Interviewer: The target is a SnoaL-like protein from Actinomycetes: MTGMTVVLNELLNERDTPVEEVMARHFVPAYRQRTDGTWADWAEVARNLTRIRTAIRSVRIEMLDELTDGRAYADRHVLTVEMADGTSQVRESYVFGSRAEDGRFERLEEVTLVTSTDGSR

The starting design is a 69-residue minibinder: MSLEEARRRLEELRRAHRELERFAERLARFGPRAYEAGMEAVESFQRMIDEAEEIIREAEREVEEERRR

The predicted pose of the binder on its target:
Amino acid sequence: MTGMTVVLNELLNERDTPVEEVMARHFVPAYRQRTDGTWADWAEVARNLTRIRTAIRSVRIEMLDELTDGRAYADRHVLTVEMADGTSQVRESYVFGSRAEDGRFERLEEVTLVTSTDGSR
Amino acid sequence: MSLEEARRRLEELRRAHRELERFAERLARFGPRAYEAGMEAVESFQRMIDEAEEIIREAEREVEEERRR
Repeated sequence: MTGMTVVLNELLNERDTPVEEVMARHFVPAYRQRTDGTWADWAEVARNLTRIRTAIRSVRIEMLDELTDGRAYADRHVLTVEMADGTSQVRESYVFGSRAEDGRFERLEEVTLVTSTDGSR
Repeated sequence: MSLEEARRRLEELRRAHRELERFAERLARFGPRAYEAGMEAVESFQRMIDEAEEIIREAEREVEEERRR
């Protein structure tokens, strides 16, 4: 099973690999993601991540907690994001979900909060 | 930050906090350590909510004082 730090690094920092290829490695085709109350399917998530890659320069990932119990998954992590425009933000995320039997994610539900921004206003 | 921006942020924090409470209850199946970590996160969100509420309360007092001249 691939840990979330590796997955996030491949999605956000390793830009030579298309988002869809990374997603195929780590997420099942029927994958659904809930972010702050809104559901998205595999294709919507891929489009969002592709757009996000253009808006950011780099991301530092700090995994605070990561838990597995059978197929059940949970984590808490912090992203320090350097934006392409030179600003930065810190995002804290709480993730719960499940993996399919083959180890790929089938569902993640995420709560994210921006906790700091450079030049915030 | 405008009063309306602050109210919107408080609404977002409250929504996020409710979602986190739901998930923290599920963490018990991972053991007591995981449950404690989830509850610490719930508490952290509660602190953010309390801070936002204080900011809004202060701004509302200023508006009310101006209305009363």

What is the site like?

Designer: It is mostly a face of beta strands. The target offers aromatic and aliphatic side chains such as Y94, F96, V111 and L113, among charged ones such as R34, E92, E109 and, on a loop, D36. The binder has two helices and begins without a reliably predicted pose. All structures and binding changes here are computed, not measured, and reflect how a structure predictor rates each variant's interface.

Interviewer: What does the first trial, F23G in the binder's first helix, do?

Designer: It is predicted to weaken binding. Glycine removes an aromatic ring and tends to destabilize helices, but neither version docks reliably enough to blame a contact.

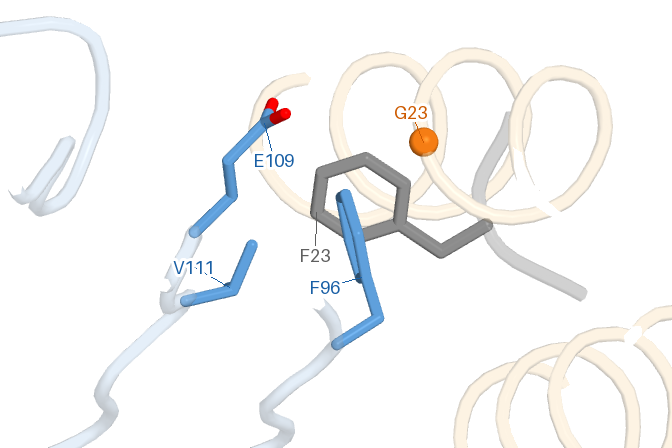
F23G near target F96, E109 and V111, with the old side chain gray, the new one orange and target residues blue. The close-ups each come from a single predicted structure, whose polar contacts are dashed; only those that persist from model to model count as bonds in the text.

Interviewer: What about F23W, F30N and A41L together?

Designer: That is a predicted loss. The mutations span both helices, and with the pose still uncertain their effects cannot be separated.

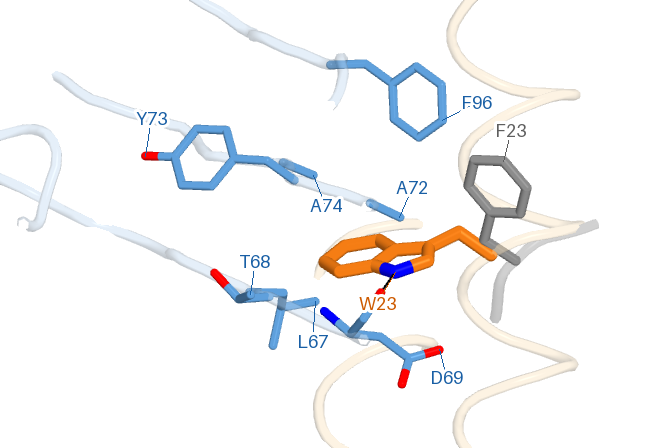
F23W, with the old binder laid onto the new pose, near target L67, Y73 and F96.

Interviewer: And E40R, in the second helix?

Designer: The charge reversal is predicted to be neutral. No dependable pose emerges, and the starting design remains the incumbent, the best so far.

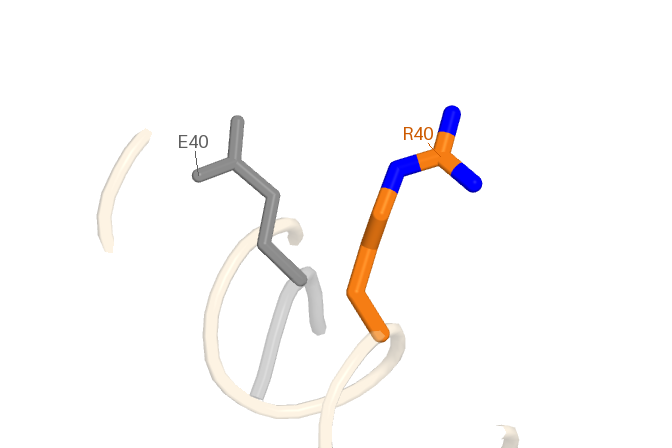
E40R, with no target residue close enough to draw.

Interviewer: How do F23L, R33N and A41L fare?

Designer: They are predicted to diminish binding. The binder gives up a ring and a positive charge and enlarges an alanine, but its placement is too uncertain to explain the result.

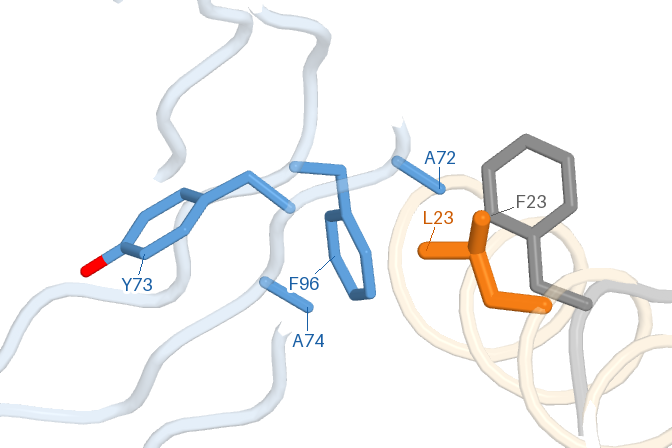
F23L, with the old binder laid onto the new pose, near target A72, Y73, A74 and F96.

Interviewer: E19P with M48Q?

Designer: The pair is predicted to be harmful. Proline may disrupt the first helix, and glutamine makes the second more polar, though there is again no trustworthy pose to consult.

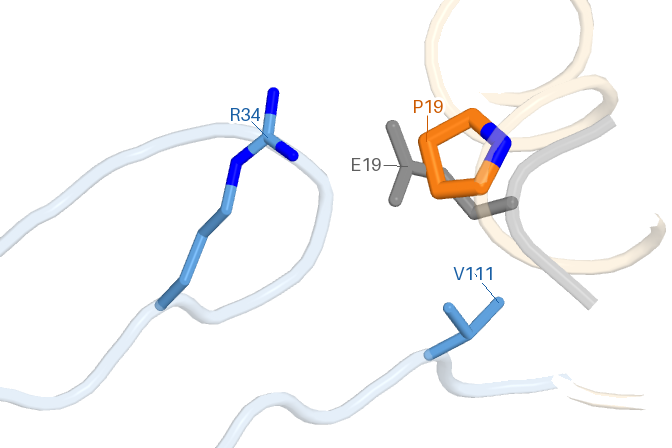
E19P beside target R34 and V111.

Interviewer: What happens with F23W, R26N and A37L?

Designer: They bring a large predicted gain and become the incumbent. The binder now has a defined pose. Its W23 lies against target R76, Y94, V95 and F96 and hydrogen-bonds to the V95 backbone. Binder N26 rests on target F96, while L37, on the binder's second helix, only grazes target D65.

Tryptophan plausibly suits this spot because it combines a broad ring with a hydrogen-bond donor. Still, this trial isolates no mutation, and F23W also appears in an earlier losing combination.

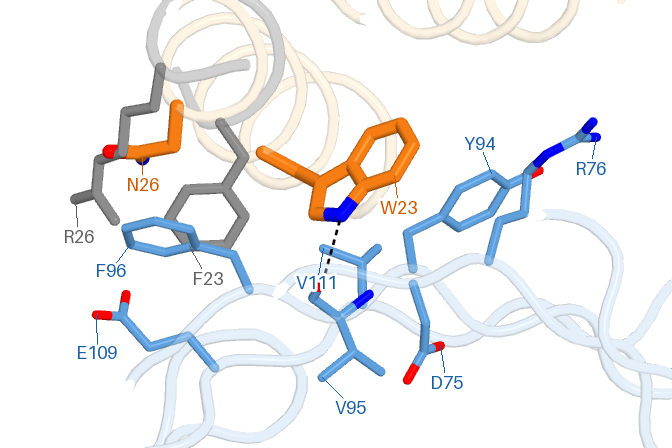
F23W and R26N among target R76, Y94, V95, F96 and E109.

Interviewer: From that incumbent, what does F30L do?

Designer: It is predicted to weaken binding sharply. Binder F30, in the first helix, covers target L67, T68, D69, A72, Y73 and A74, whereas leucine reaches only D69. Binder R29 also loses its salt bridge to target D69. New contacts form elsewhere, but apparently cannot replace the coverage of a flat ring.

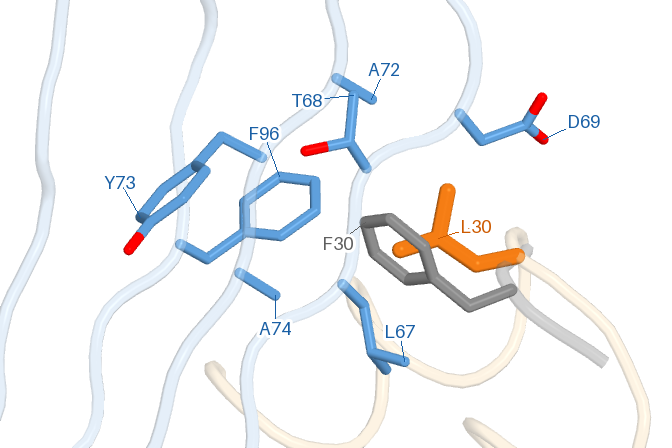
F30L against target L67, T68, D69, A72, Y73 and A74.

Interviewer: And L20Y, on the same helix?

Designer: A predicted loss. Tyrosine keeps leucine's contact with target Y94 and adds target V111, but binder F45 comes off Y94 and binder R29 loses its salt bridge to target D69. The extra bulk may shift the way the helices sit.

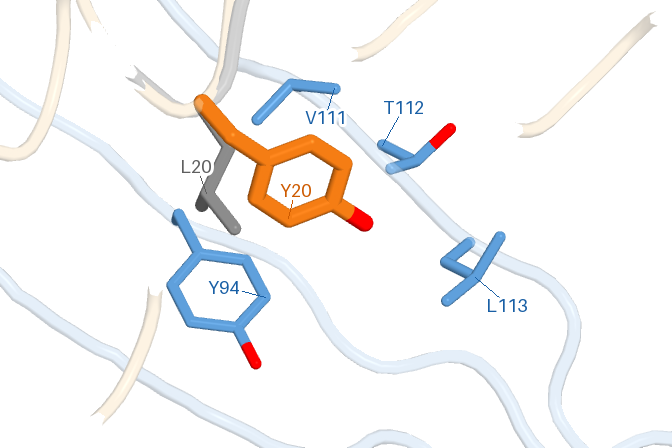
L20Y near target Y94, V111, T112 and L113.

Interviewer: What if N26R restores the original arginine?

Designer: That is predicted to be deleterious. Like asparagine, arginine touches target F96. It adds a salt bridge to target E109, but also approaches the target's positive R107, and that repulsion may outweigh the new pairing. So R26N probably contributes to the earlier gain.

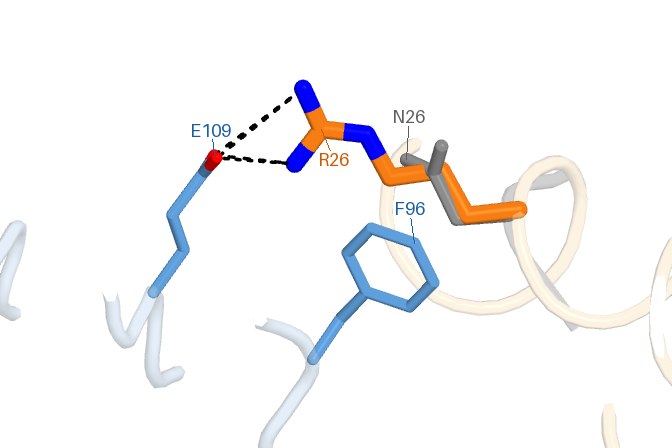
N26R beside target F96 and E109.

Interviewer: How about E19R?

Designer: The predicted loss is large. Binder E19 forms a salt bridge with target R34 and lies against target D36 and V111. With arginine there, the binder no longer docks reliably, probably because a positive charge now faces another.

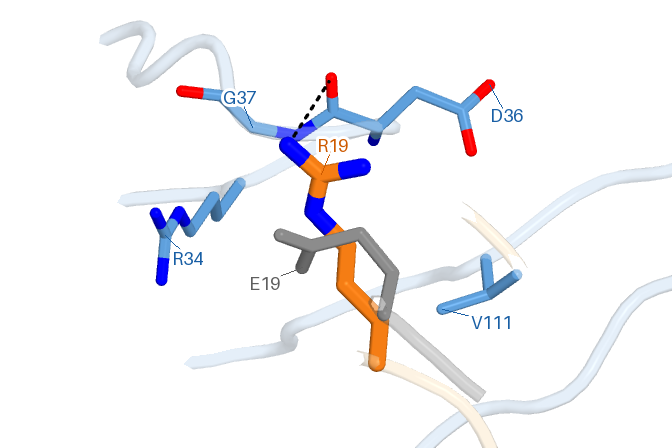
E19R near target R34, D36, G37 and V111.

Interviewer: What comes of W23F with E54F?

Designer: Together they are predicted to diminish binding greatly. Binder F23 still meets target Y94, V95 and F96, but loses target R76 and the hydrogen bond to the V95 backbone. Position 54, in the second helix, has no stable target contact either way. That points toward position 23, without isolating it.

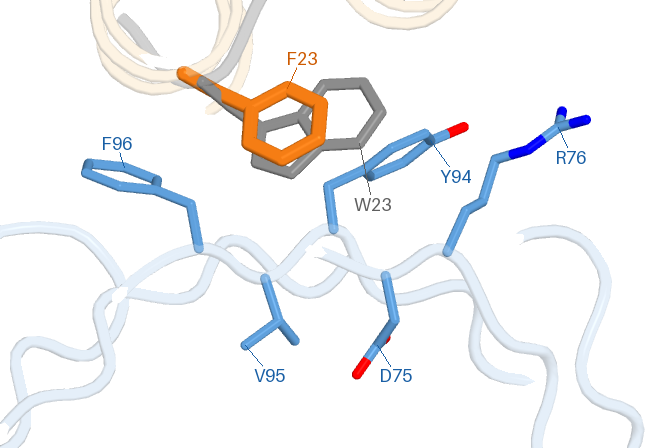
W23F among target D75, R76, Y94, V95 and F96.

Interviewer: And F45Y, in the second helix?

Designer: It is predicted to strengthen binding, and it is carried forward. The ring stays against target Y94 and L113, while the added hydroxyl hydrogen-bonds to target E92. Tyrosine seems to fit a greasy patch with an acidic edge. Nearby, binder R29 and F30 gain contact with target F96 and binder R22 with target R34, although binder M48 leaves target L113.

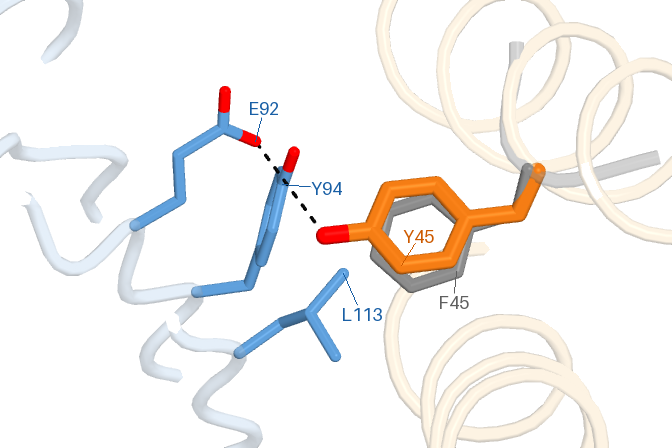
F45Y beside target E92, Y94 and L113.

Interviewer: What does A28R do?

Designer: It is predicted to be helpful and joins the incumbent. Neither alanine nor arginine at this first-helix position makes lasting contact with the target, so the contacts do not explain the gain.

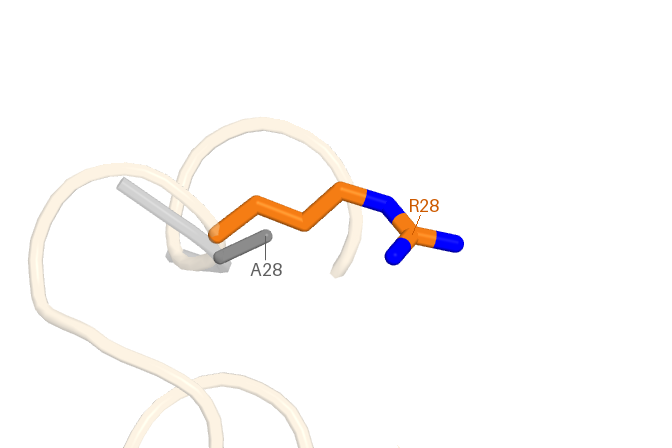
A28R, with no target residue near enough to show.

Interviewer: W23Y together with Y45M?

Designer: This trial gives a predicted loss. Binder Y23 keeps target Y94, V95 and F96 but leaves R76, and its hydrogen bond goes to the target backbone at D75 instead of V95. Binder M45 retains target L113 while giving up Y94 and the bond to E92. Either mutation could be responsible.

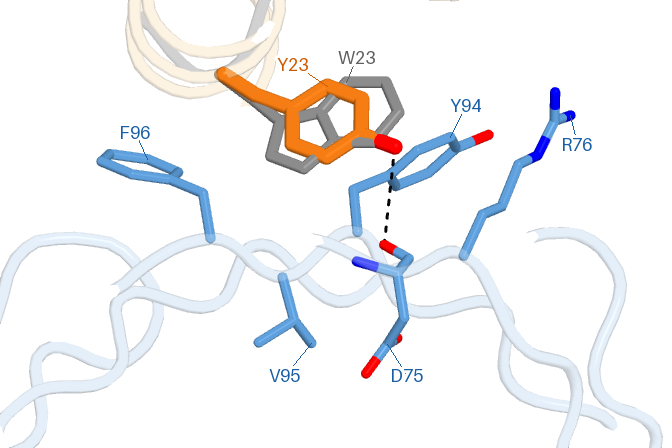
W23Y among target D75, R76, Y94, V95 and F96.

Interviewer: How does R15H fare?

Designer: It is predicted to be harmless, with no advantage, so the incumbent stays. Binder R15, in the first helix, makes a salt bridge with target D36 and a hydrogen bond to the backbone of target T112. Histidine loses both, but remains against D36 and bonds to its backbone, which may compensate.

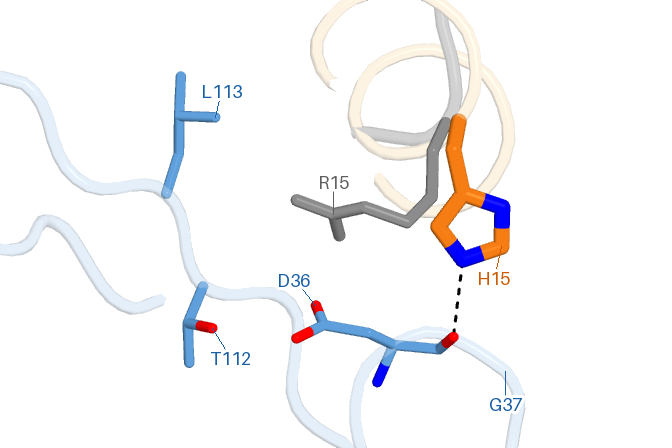
R15H near target D36, G37, T112 and L113.

Interviewer: And R15K with W23L?

Designer: They are predicted to be highly deleterious, and the pose becomes unreliable. Lysine keeps the charge that pairs with target D36, whereas leucine has neither tryptophan's broad ring nor its donor for the target's V95 backbone. W23L is the likelier cause, though the two are not separated.

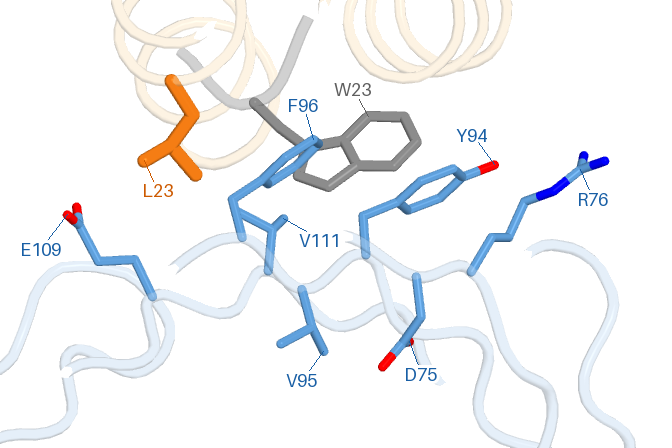
W23L near target R76, Y94, V95, F96 and V111.

Interviewer: What about L37R?

Designer: Predicted binding is about unchanged, and leucine stays. Arginine turns a simple contact with target D65 into a salt bridge, while binder W23 loses touch with target R76. These may cancel, or the position may matter little.

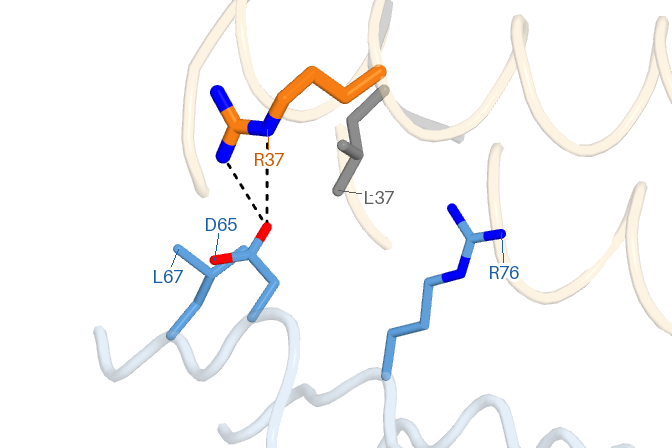
L37R beside target D65, L67 and R76.

Interviewer: What does W23F do alone?

Designer: It produces a large predicted loss. Phenylalanine again keeps target Y94, V95 and F96 while losing R76 and the V95 backbone bond. Binder R29 and F30 also slip off target F96, and binder E12 off target L113. This isolates tryptophan's importance, although its size and its hydrogen bond could both contribute.

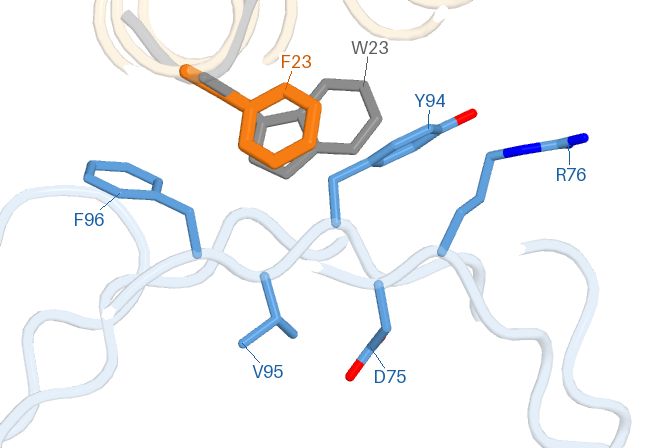
W23F with target D75, R76, Y94, V95 and F96.

Interviewer: And N26W with S44R?

Designer: The pair is predicted to boost binding and is kept. Where binder N26 touches only target F96, W26 spreads over target A72, F96 and G97 and hydrogen-bonds to the Y73 backbone. The small alanine and glycine plausibly leave room for a large ring.

In the second helix, binder S44 has no consistent partner, but R44 forms a salt bridge with target E92 and a hydrogen bond to target Y94. Binder W23 adds a bond to the backbone of target D75, while binder R29 and F30 give up target F96. Both mutations make new contacts, so neither gets sole credit.

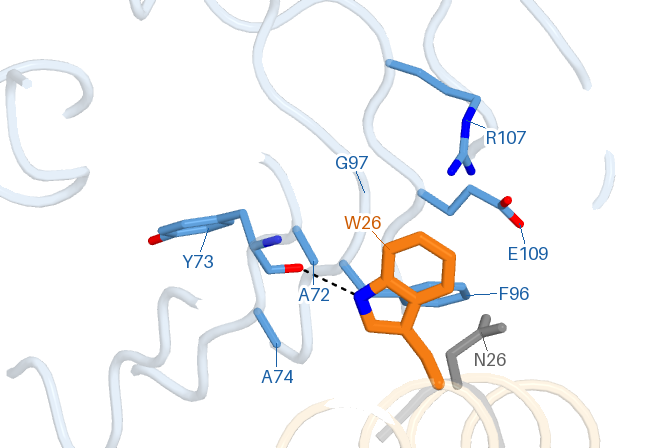
N26W among target A72, Y73, F96, G97 and R107.

Interviewer: Which design is best overall?

Designer: That last incumbent, a large predicted gain over the start, with a confidently modelled interface. Relative to the start it carries F23W, R26W, A28R, A37L, S44R and F45Y.

Its sequence is: MSLEEARRRLEELRRAHRELERWAEWLRRFGPRAYELGMEAVERYQRMIDEAEEIIREAEREVEEERRR

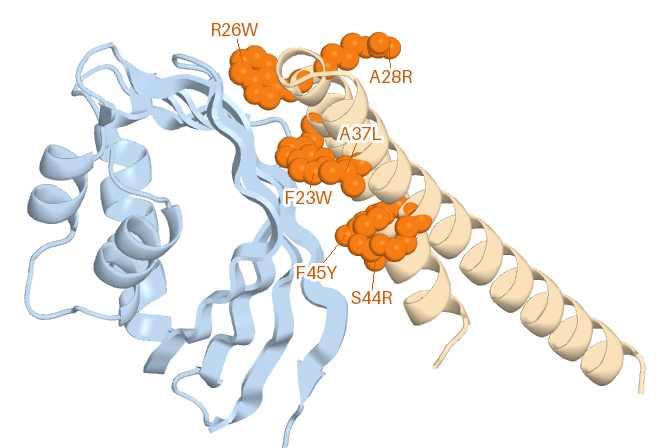
The whole final complex, with the target pale blue, the binder pale orange and side chains that differ from the start as orange spheres.

Interviewer: So what does this target want from a binder?

Designer: The predictions favor a row of large aromatics along the binder's first helix, laid across the target's strands. The best supported are W23, which covers target Y94 to F96 and bonds to the backbone, and F30, which spans the patch around target L67 and A72. Binder W26 sits between them, though its benefit is seen only alongside R44.

Around that core, they favor matched polar groups: an acid at binder position 19 facing target R34, and, on the second helix, Y45 and probably R44 engaging target E92 and Y94. Binder position 15 accepts arginine or histidine, and position 37 leucine or arginine. Binder R28 is favored for reasons the contacts do not reveal.

They disfavor smaller side chains at binder positions 23 and 30, arginine at 19 or 26, and tyrosine in place of leucine at 20. An added salt bridge does not guarantee better predicted binding, especially when it brings like charges together or comes with lost packing elsewhere.